# Nanobody substitutions against ribosomal protein bS6

The target is small ribosomal subunit protein bS6, from the Terrabacteria group.

Target sequence: MRQYELMCILNPDLEESRIDEIVNRFQEIVRNNGGEVQGVDKWGKKRLAYPIKRFHDGYYVVMNFTGNNELLKELDRIAKITEENLRHIIVRRD

Starting nanobody, numbered sequentially like the target: QVQLQESGGGLVQAGGSLRLSCVASGRISSANIMVWFRQAPGKERKFVAAIQREQLFYAESVKGRFTISRDNAKNTVHLQMNSLKPEDTAVYYCHSGKIGSDEEYWGKGTQVTVSS

In silico complex, binder last:
Amino acid sequence: MRQYELMCILNPDLEESRIDEIVNRFQEIVRNNGGEVQGVDKWGKKRLAYPIKRFHDGYYVVMNFTGNNELLKELDRIAKITEENLRHIIVRRD
Amino acid sequence: QVQLQESGGGLVQAGGSLRLSCVASGRISSANIMVWFRQAPGKERKFVAAIQREQLFYAESVKGRFTISRDNAKNTVHLQMNSLKPEDTAVYYCHSGKIGSDEEYWGKGTQVTVSS
Repeated sequence: MRQYELMCILNPDLEESRIDEIVNRFQEIVRNNGGEVQGVDKWGKKRLAYPIKRFHDGYYVVMNFTGNNELLKELDRIAKITEENLRHIIVRRD
Repeated sequence: QVQLQESGGGLVQAGGSLRLSCVASGRISSANIMVWFRQAPGKERKFVAAIQREQLFYAESVKGRFTISRDNAKNTVHLQMNSLKPEDTAVYYCHSGKIGSDEEYWGKGTQVTVSS
């Protein structure tokens, strides 16, 4: 198990309840695949340095977690098919 | 087997600029995530910036001041650091990884010191 950070930029026009649903789904993926969520930071709506899919703002979420390669593959797969997720990256912290 | 080597660090006055380079000894796909981290003395290693293909990510503390770029022809990633502050003083590490692969590489780091 290694330490990772998921950084997402979500659709800035989402209601808070939908943001919570998406974030909870990512957390469940971590837990259901043998990982541990170490923290979630909602940075909130921020102006983008350049537009993504015509959005000039994005809702930033950062999740720190432990996991393995199989967990990363599943998290990445789900993040890619999440319509409201404009952009994401998973990086190793340790 | 790929090795990463950072360069371009040094001592600079606040408000100055530095350009860091991370050269890979072998070819790295543009699909690999290239990341800059930094670590100040006695602190945790912190994310600075990342690039994957054309997607760019920045830590809030460096946004607007730092620019990450990639030169695939030279297997090199750059970090242009402008408007440097004493808080930017750290060892800067280059990292390369790909989701779903055991292929991960770390550089040895390059020291950046910003004096007031």

None of these binders has been made or tested, so all structures and binding effects here are predictions.

## Single positions in CDR3 and CDR2

The first candidate is H95->D in the binder's CDR3. The starting design has no reliable modelled placement on the target, so H95 has no known partner. Here's my read on H95->D: probably a loss in predicted affinity. The placement stays uncertain, leaving no contacts to explain why.

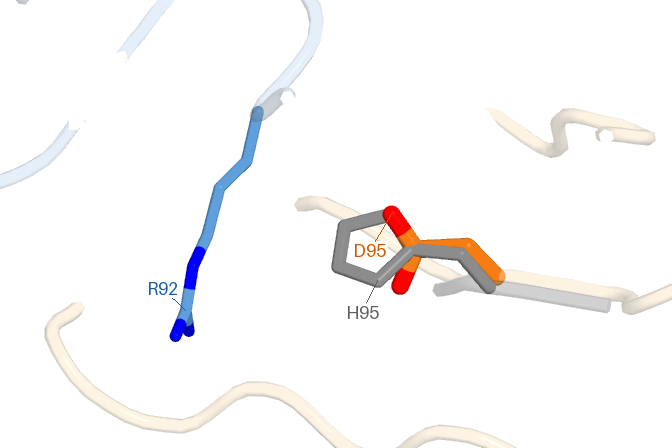
H95->D near target R92, with the old side chain in gray, the new one in orange and target residues in blue. Each close-up shows one of several predicted models, with close polar atoms joined by dashes; the text follows the consensus of the predictions, so the two can differ.

Next is I99->F, at another CDR3 position without assignable contacts. If I had to sum up its predicted effect in a word, it'd be worse. The aromatic ring brings no dependable docking, and the starting sequence remains the working design.

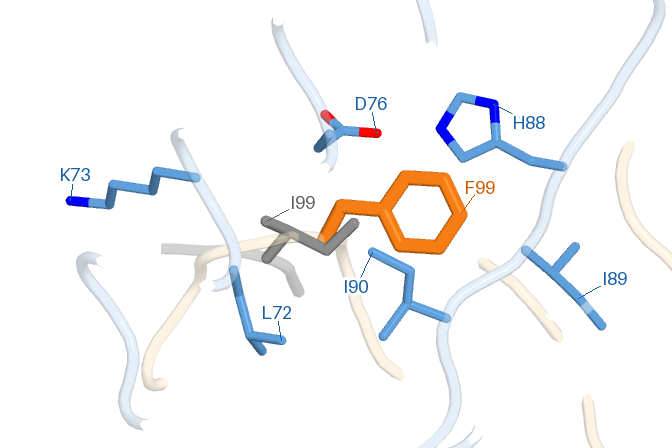
I99->F with target L72, K73, D76 and I90.

Q55->E puts a negative charge in CDR2, where the glutamine's partners are also unknown. In its presence, predicted binding appears unaffected. The complex is still poorly defined, and the substitution is dropped.

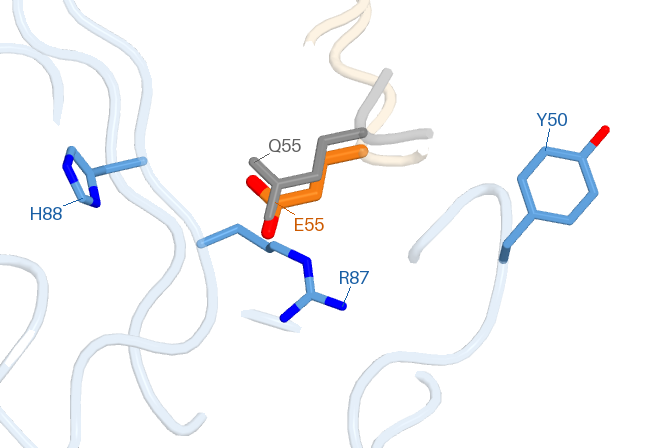
Q55->E with target Y50, R87 and H88.

S101->E adds an acid to CDR3, replacing a serine with no established contact. My read: probably no real difference in predicted affinity. The binder still doesn't settle anywhere, so S101 stays.

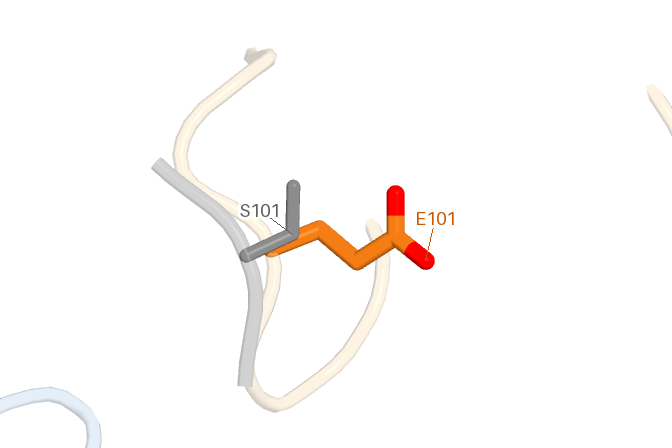
S101->E, with no target residue close enough to draw.

## The loops and the target's strands

This candidate combines F57->W in CDR2 with E104->Y in CDR3, neither old residue having a known partner. In a word, the prediction is better, and the pair becomes the working design. There is now a credible interface: binder W57 lies against target M7, C8, I9, Y60, R87, H88 and I89, while binder Y104 rests on target R92. Aromatic rings suit both a partly hydrophobic strand surface and an arginine's long side chain, but I can't split the credit.

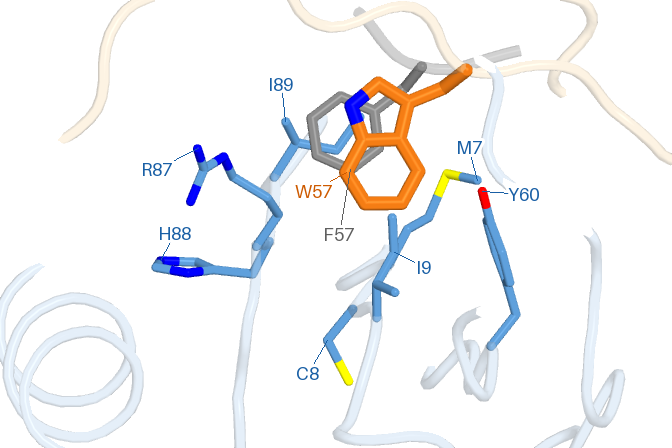
F57->W with target M7, C8, I9, Y60, R87, H88 and I89.

Next come Q52->F and D102->N. In CDR2, Q52 grazes target I89, and in CDR3, D102 hydrogen-bonds to target N69. With both present, predicted binding appears sharply diminished, and the pair is dropped. The binder loses its defined placement. Either the added bulk at 52 or the missing charge at 102 could be responsible.

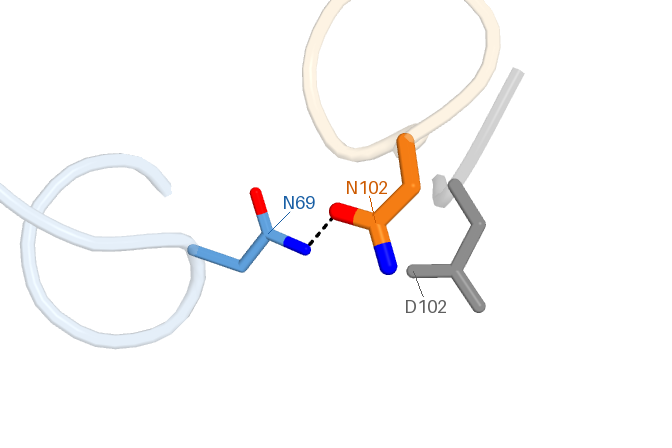
D102->N with target N69.

A59->S alters a CDR2 residue that brushes target W43, and the accompanying Y104->L replaces the ring on target R92. My read: probably a large loss in predicted affinity, so neither is kept. Docking becomes unreliable again. Leucine may be a poor stand-in for a flat ring against arginine, though the serine could also contribute.

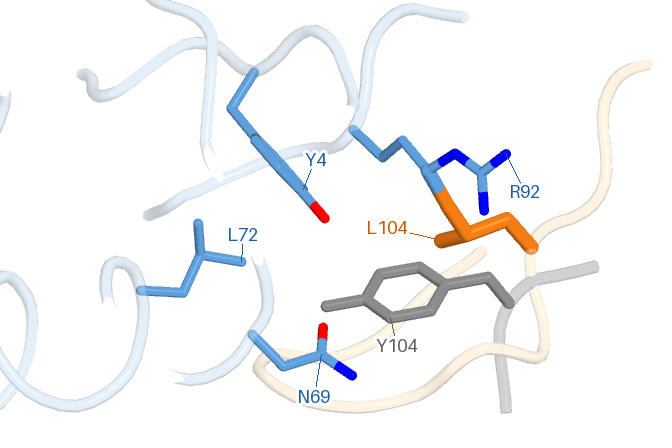
Y104->L with target Y4, N69, L72 and R92.

Q52->H revisits the binder's light contact with target I89. In a word, the prediction is neutral. Histidine sits more fully against I89, but that apparently earns too little to matter, and the working design keeps Q52.

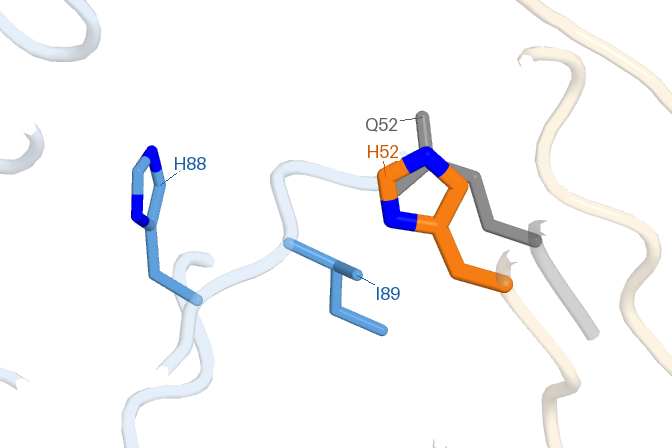
Q52->H with target H88 and I89.

R53->E reverses the charge of a CDR2 residue with no lasting target contact. In its presence, predicted binding appears enhanced, and it joins the working design. The glutamate has no steady partner either, so contacts don't explain the gain. Longer-range electrostatics is plausible, since this face of the target carries several arginines and lysines.

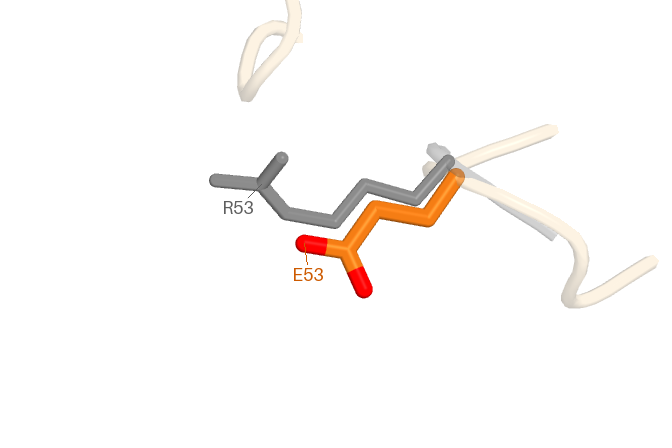
R53->E, with no target residue near enough to show.

## CDR3 beside the target's helix

I99->R arrives with Y104->F. Binder I99 nestles against target L72, D76 and I90, while Y104 lies on target R92. My read: probably a large drop in predicted affinity, and both are discarded. No trustworthy placement survives. Arginine may be too long or too positive near target K73 and K80, or the tyrosine's hydroxyl may matter; this pair can't distinguish the two.

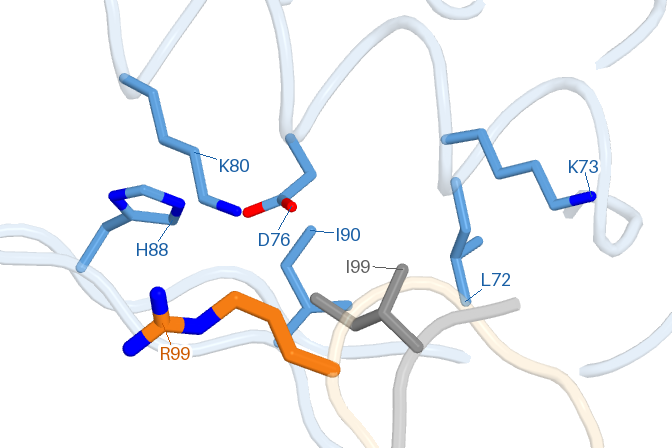
I99->R, laid onto the earlier design's pose, with target L72, K73, D76, K80 and I90.

Q52->H returns, now with G100->E in CDR3. Binder Q52 skims target H88 and I89, and G100 just reaches target K73. Summed up in a word, the predicted result is better, and both carry forward.

Binder H52 rests on target I89, and E100 lightly touches target K73 and K80. Elsewhere, binder H95 gains a hydrogen bond to the backbone of target R92, and D102 settles against target N69. Since Q52->H alone was neutral, I lean toward the acid near those lysines as the cause, although that comparison predates R53->E.

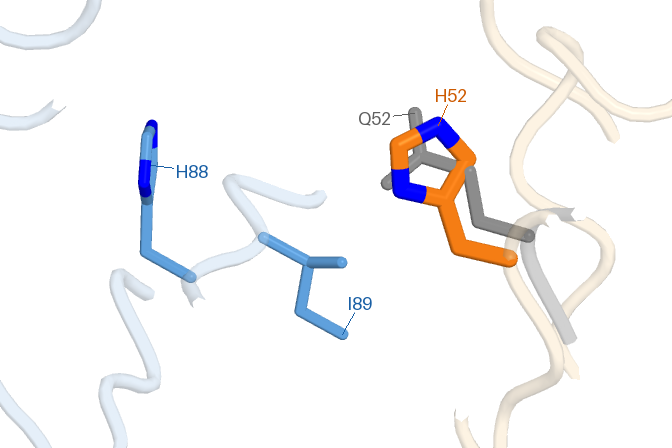
Q52->H alongside target H88 and I89.

The next candidate combines N32->Y, H95->Q and I99->H. In CDR1, N32 has no persistent contact; H95 bonds to the backbone of target R92, and I99 lies against target L72 and D76. With these substitutions, predicted binding appears enhanced, and all three enter the working design.

Binder Y32 still has no steady partner, and Q95 preserves the backbone bond. H99 hydrogen-bonds to target D76 and sits against it and I90. Binder E100 also gains a salt bridge to target K80, while Y104 adds contact with target Y4 and a hydrogen bond to the I90 backbone. A compact polar ring plausibly suits the mixed surroundings of 99, but no substitution here is isolated.

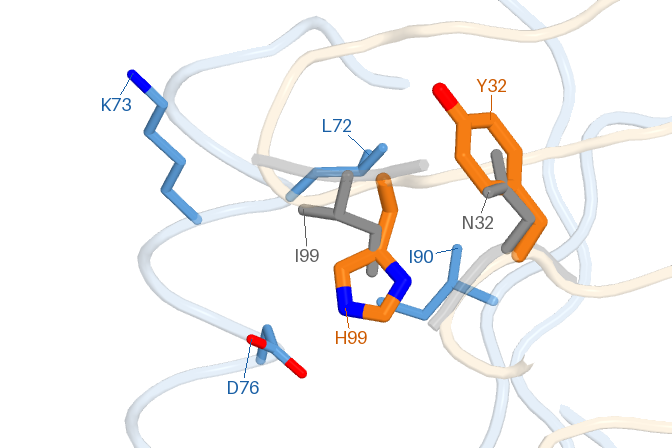
I99->H and N32->Y, with target L72, K73, D76 and I90.

## Positions 57 and 101 to 104

Here W57->F comes with D102->N and Y104->W. Binder W57 covers the target patch around M7 and I89, and D102 leans on target N69. Y104 touches target Y4, V91 and R92 and bonds to the I90 backbone. My read: probably a large loss in predicted affinity, leaving the working design unchanged.

Binder F57 covers less of the patch, N102 stays on target N69, and W104 keeps the packing but loses the hydrogen bond. Binder Q55 shifts from target I9 to R87, H99 leaves target I90, and E100 loses its bridge to target K80. A disturbed CDR3 could explain this, though the culprit is uncertain.

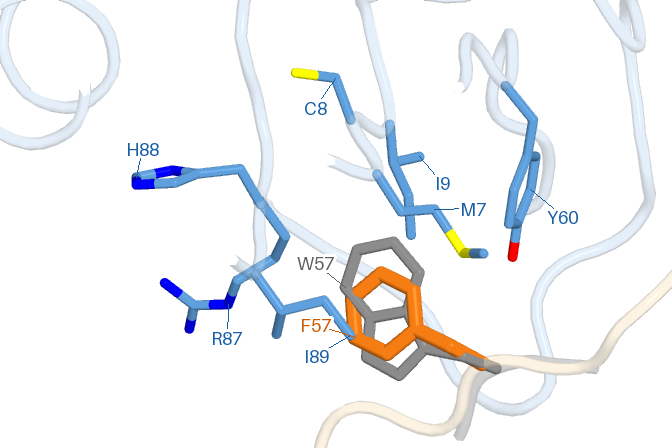
W57->F with target M7, C8, I9, Y60, R87, H88 and I89.

S101->E is tried again, with the serine making no sustained contact in the current complex. In a word, the prediction is better, and E101 is kept. It has no steady partner either, so the contacts offer no explanation. Perhaps extra negative charge helps only once the binder has a settled position, which would fit its neutral showing earlier.

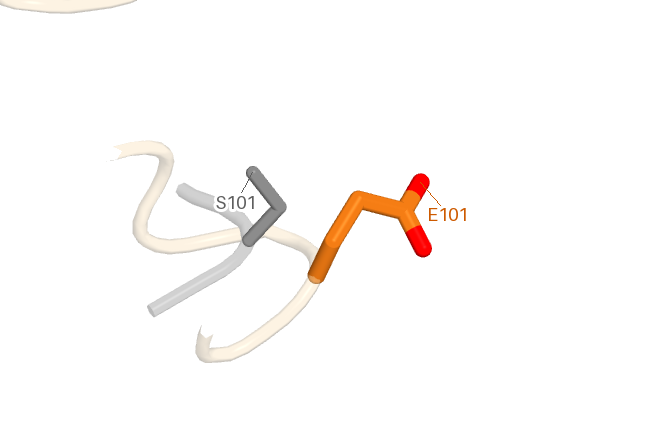
S101->E, with no target residue within drawing range.

Y58->L, D102->Q and Y104->E come together. In CDR2, Y58 has no regular partner. D102 now forms a salt bridge with target R2 while touching N69, and Y104 lies on target R92. In their presence, predicted binding appears greatly diminished, and none is retained.

Binder L58 grazes target W43, and E104 stays on target R92 and adds a salt bridge. However, Q102 keeps only the N69 contact, and binder framework residue W106 loses its packing and backbone bond with target D94. The new salt bridge seems unable to offset the combined losses.

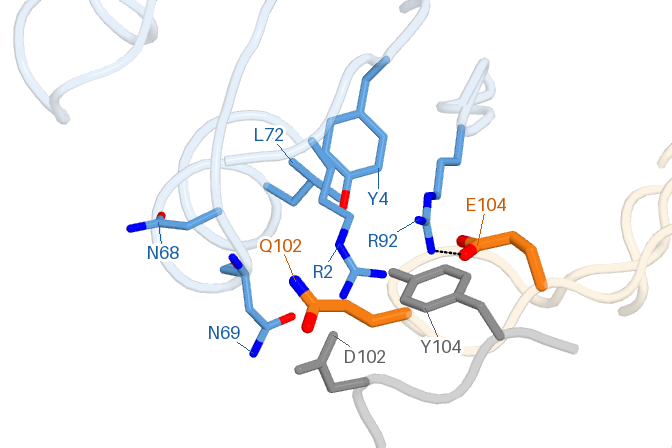
Y104->E and D102->Q with target R2, Y4, N69 and R92.

W57->F now appears alone, replacing the tryptophan against target M7, I9, R87, H88 and I89. My read: probably a gain in predicted affinity, and it is adopted. Phenylalanine keeps those contacts except I9, so the smaller ring may simply fit more comfortably. This points to the substitutions at 102 and 104 as the likelier trouble in the earlier trio containing W57->F. It also hints that E104->Y drove the first gain, though the background has changed since.

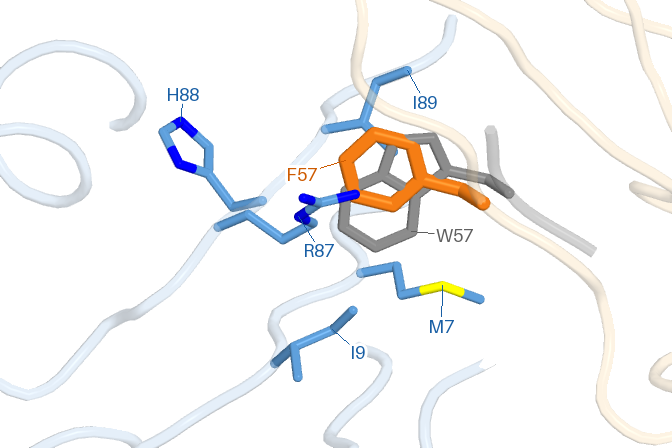
W57->F with target M7, I9, R87, H88 and I89.

## The complex as a whole

That last candidate is the best overall, with a confidently modelled interface and far better predicted binding than the start. It carries N32->Y, Q52->H, R53->E, H95->Q, I99->H, G100->E, S101->E and E104->Y, with 57 back at phenylalanine.

Final sequence: QVQLQESGGGLVQAGGSLRLSCVASGRISSAYIMVWFRQAPGKERKFVAAIHEEQLFYAESVKGRFTISRDNAKNTVHLQMNSLKPEDTAVYYCQSGKHEEDEYYWGKGTQVTVSS

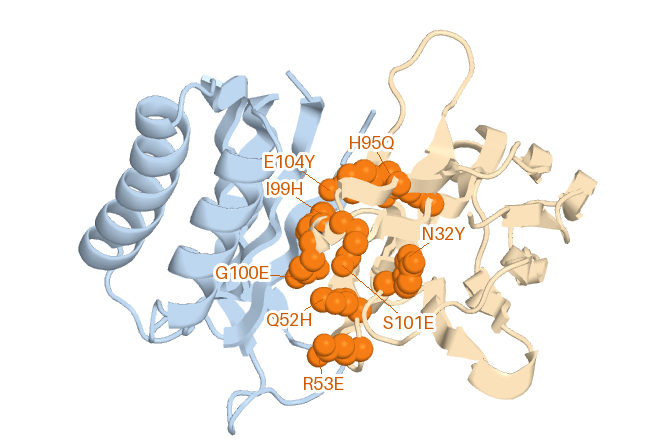
The whole final complex, with the target pale blue, the binder pale orange and side chains that differ from the start as orange spheres.

## What bS6 wants from a binder

The predictions favor hydrophobic cover over target M7, I89 and V91, supplied by binder I33, V35, F37, F47 and F57. At 57, phenylalanine is preferred to tryptophan in the final setting.

In CDR3, they favor tyrosine at 104 against target R92, and aspartate at 102 by target R2 and N69. Polar side chains do well at 95 and 99, where glutamine and histidine bond to the backbone of target R92 and I90, respectively. Binder W106 adds a backbone bond to target D94.

Acids suit this basic surface. Binder E44 and E60 pair with target R93 and K46, E100 sits by target K73, and glutamates at 53 and 101 help in the models without steady contacts. That preference has limits, since aspartate at 95 fared worse and glutamate at 55 did nothing in the starting design.

The predictions argue against replacing binder D102 or Y104. Every candidate that did so fared far worse, although each carried other substitutions too. Phenylalanine at 52 and arginine at 99 are suspect on the same shared evidence, and phenylalanine at 99 was unfavorable on its own in the starting design.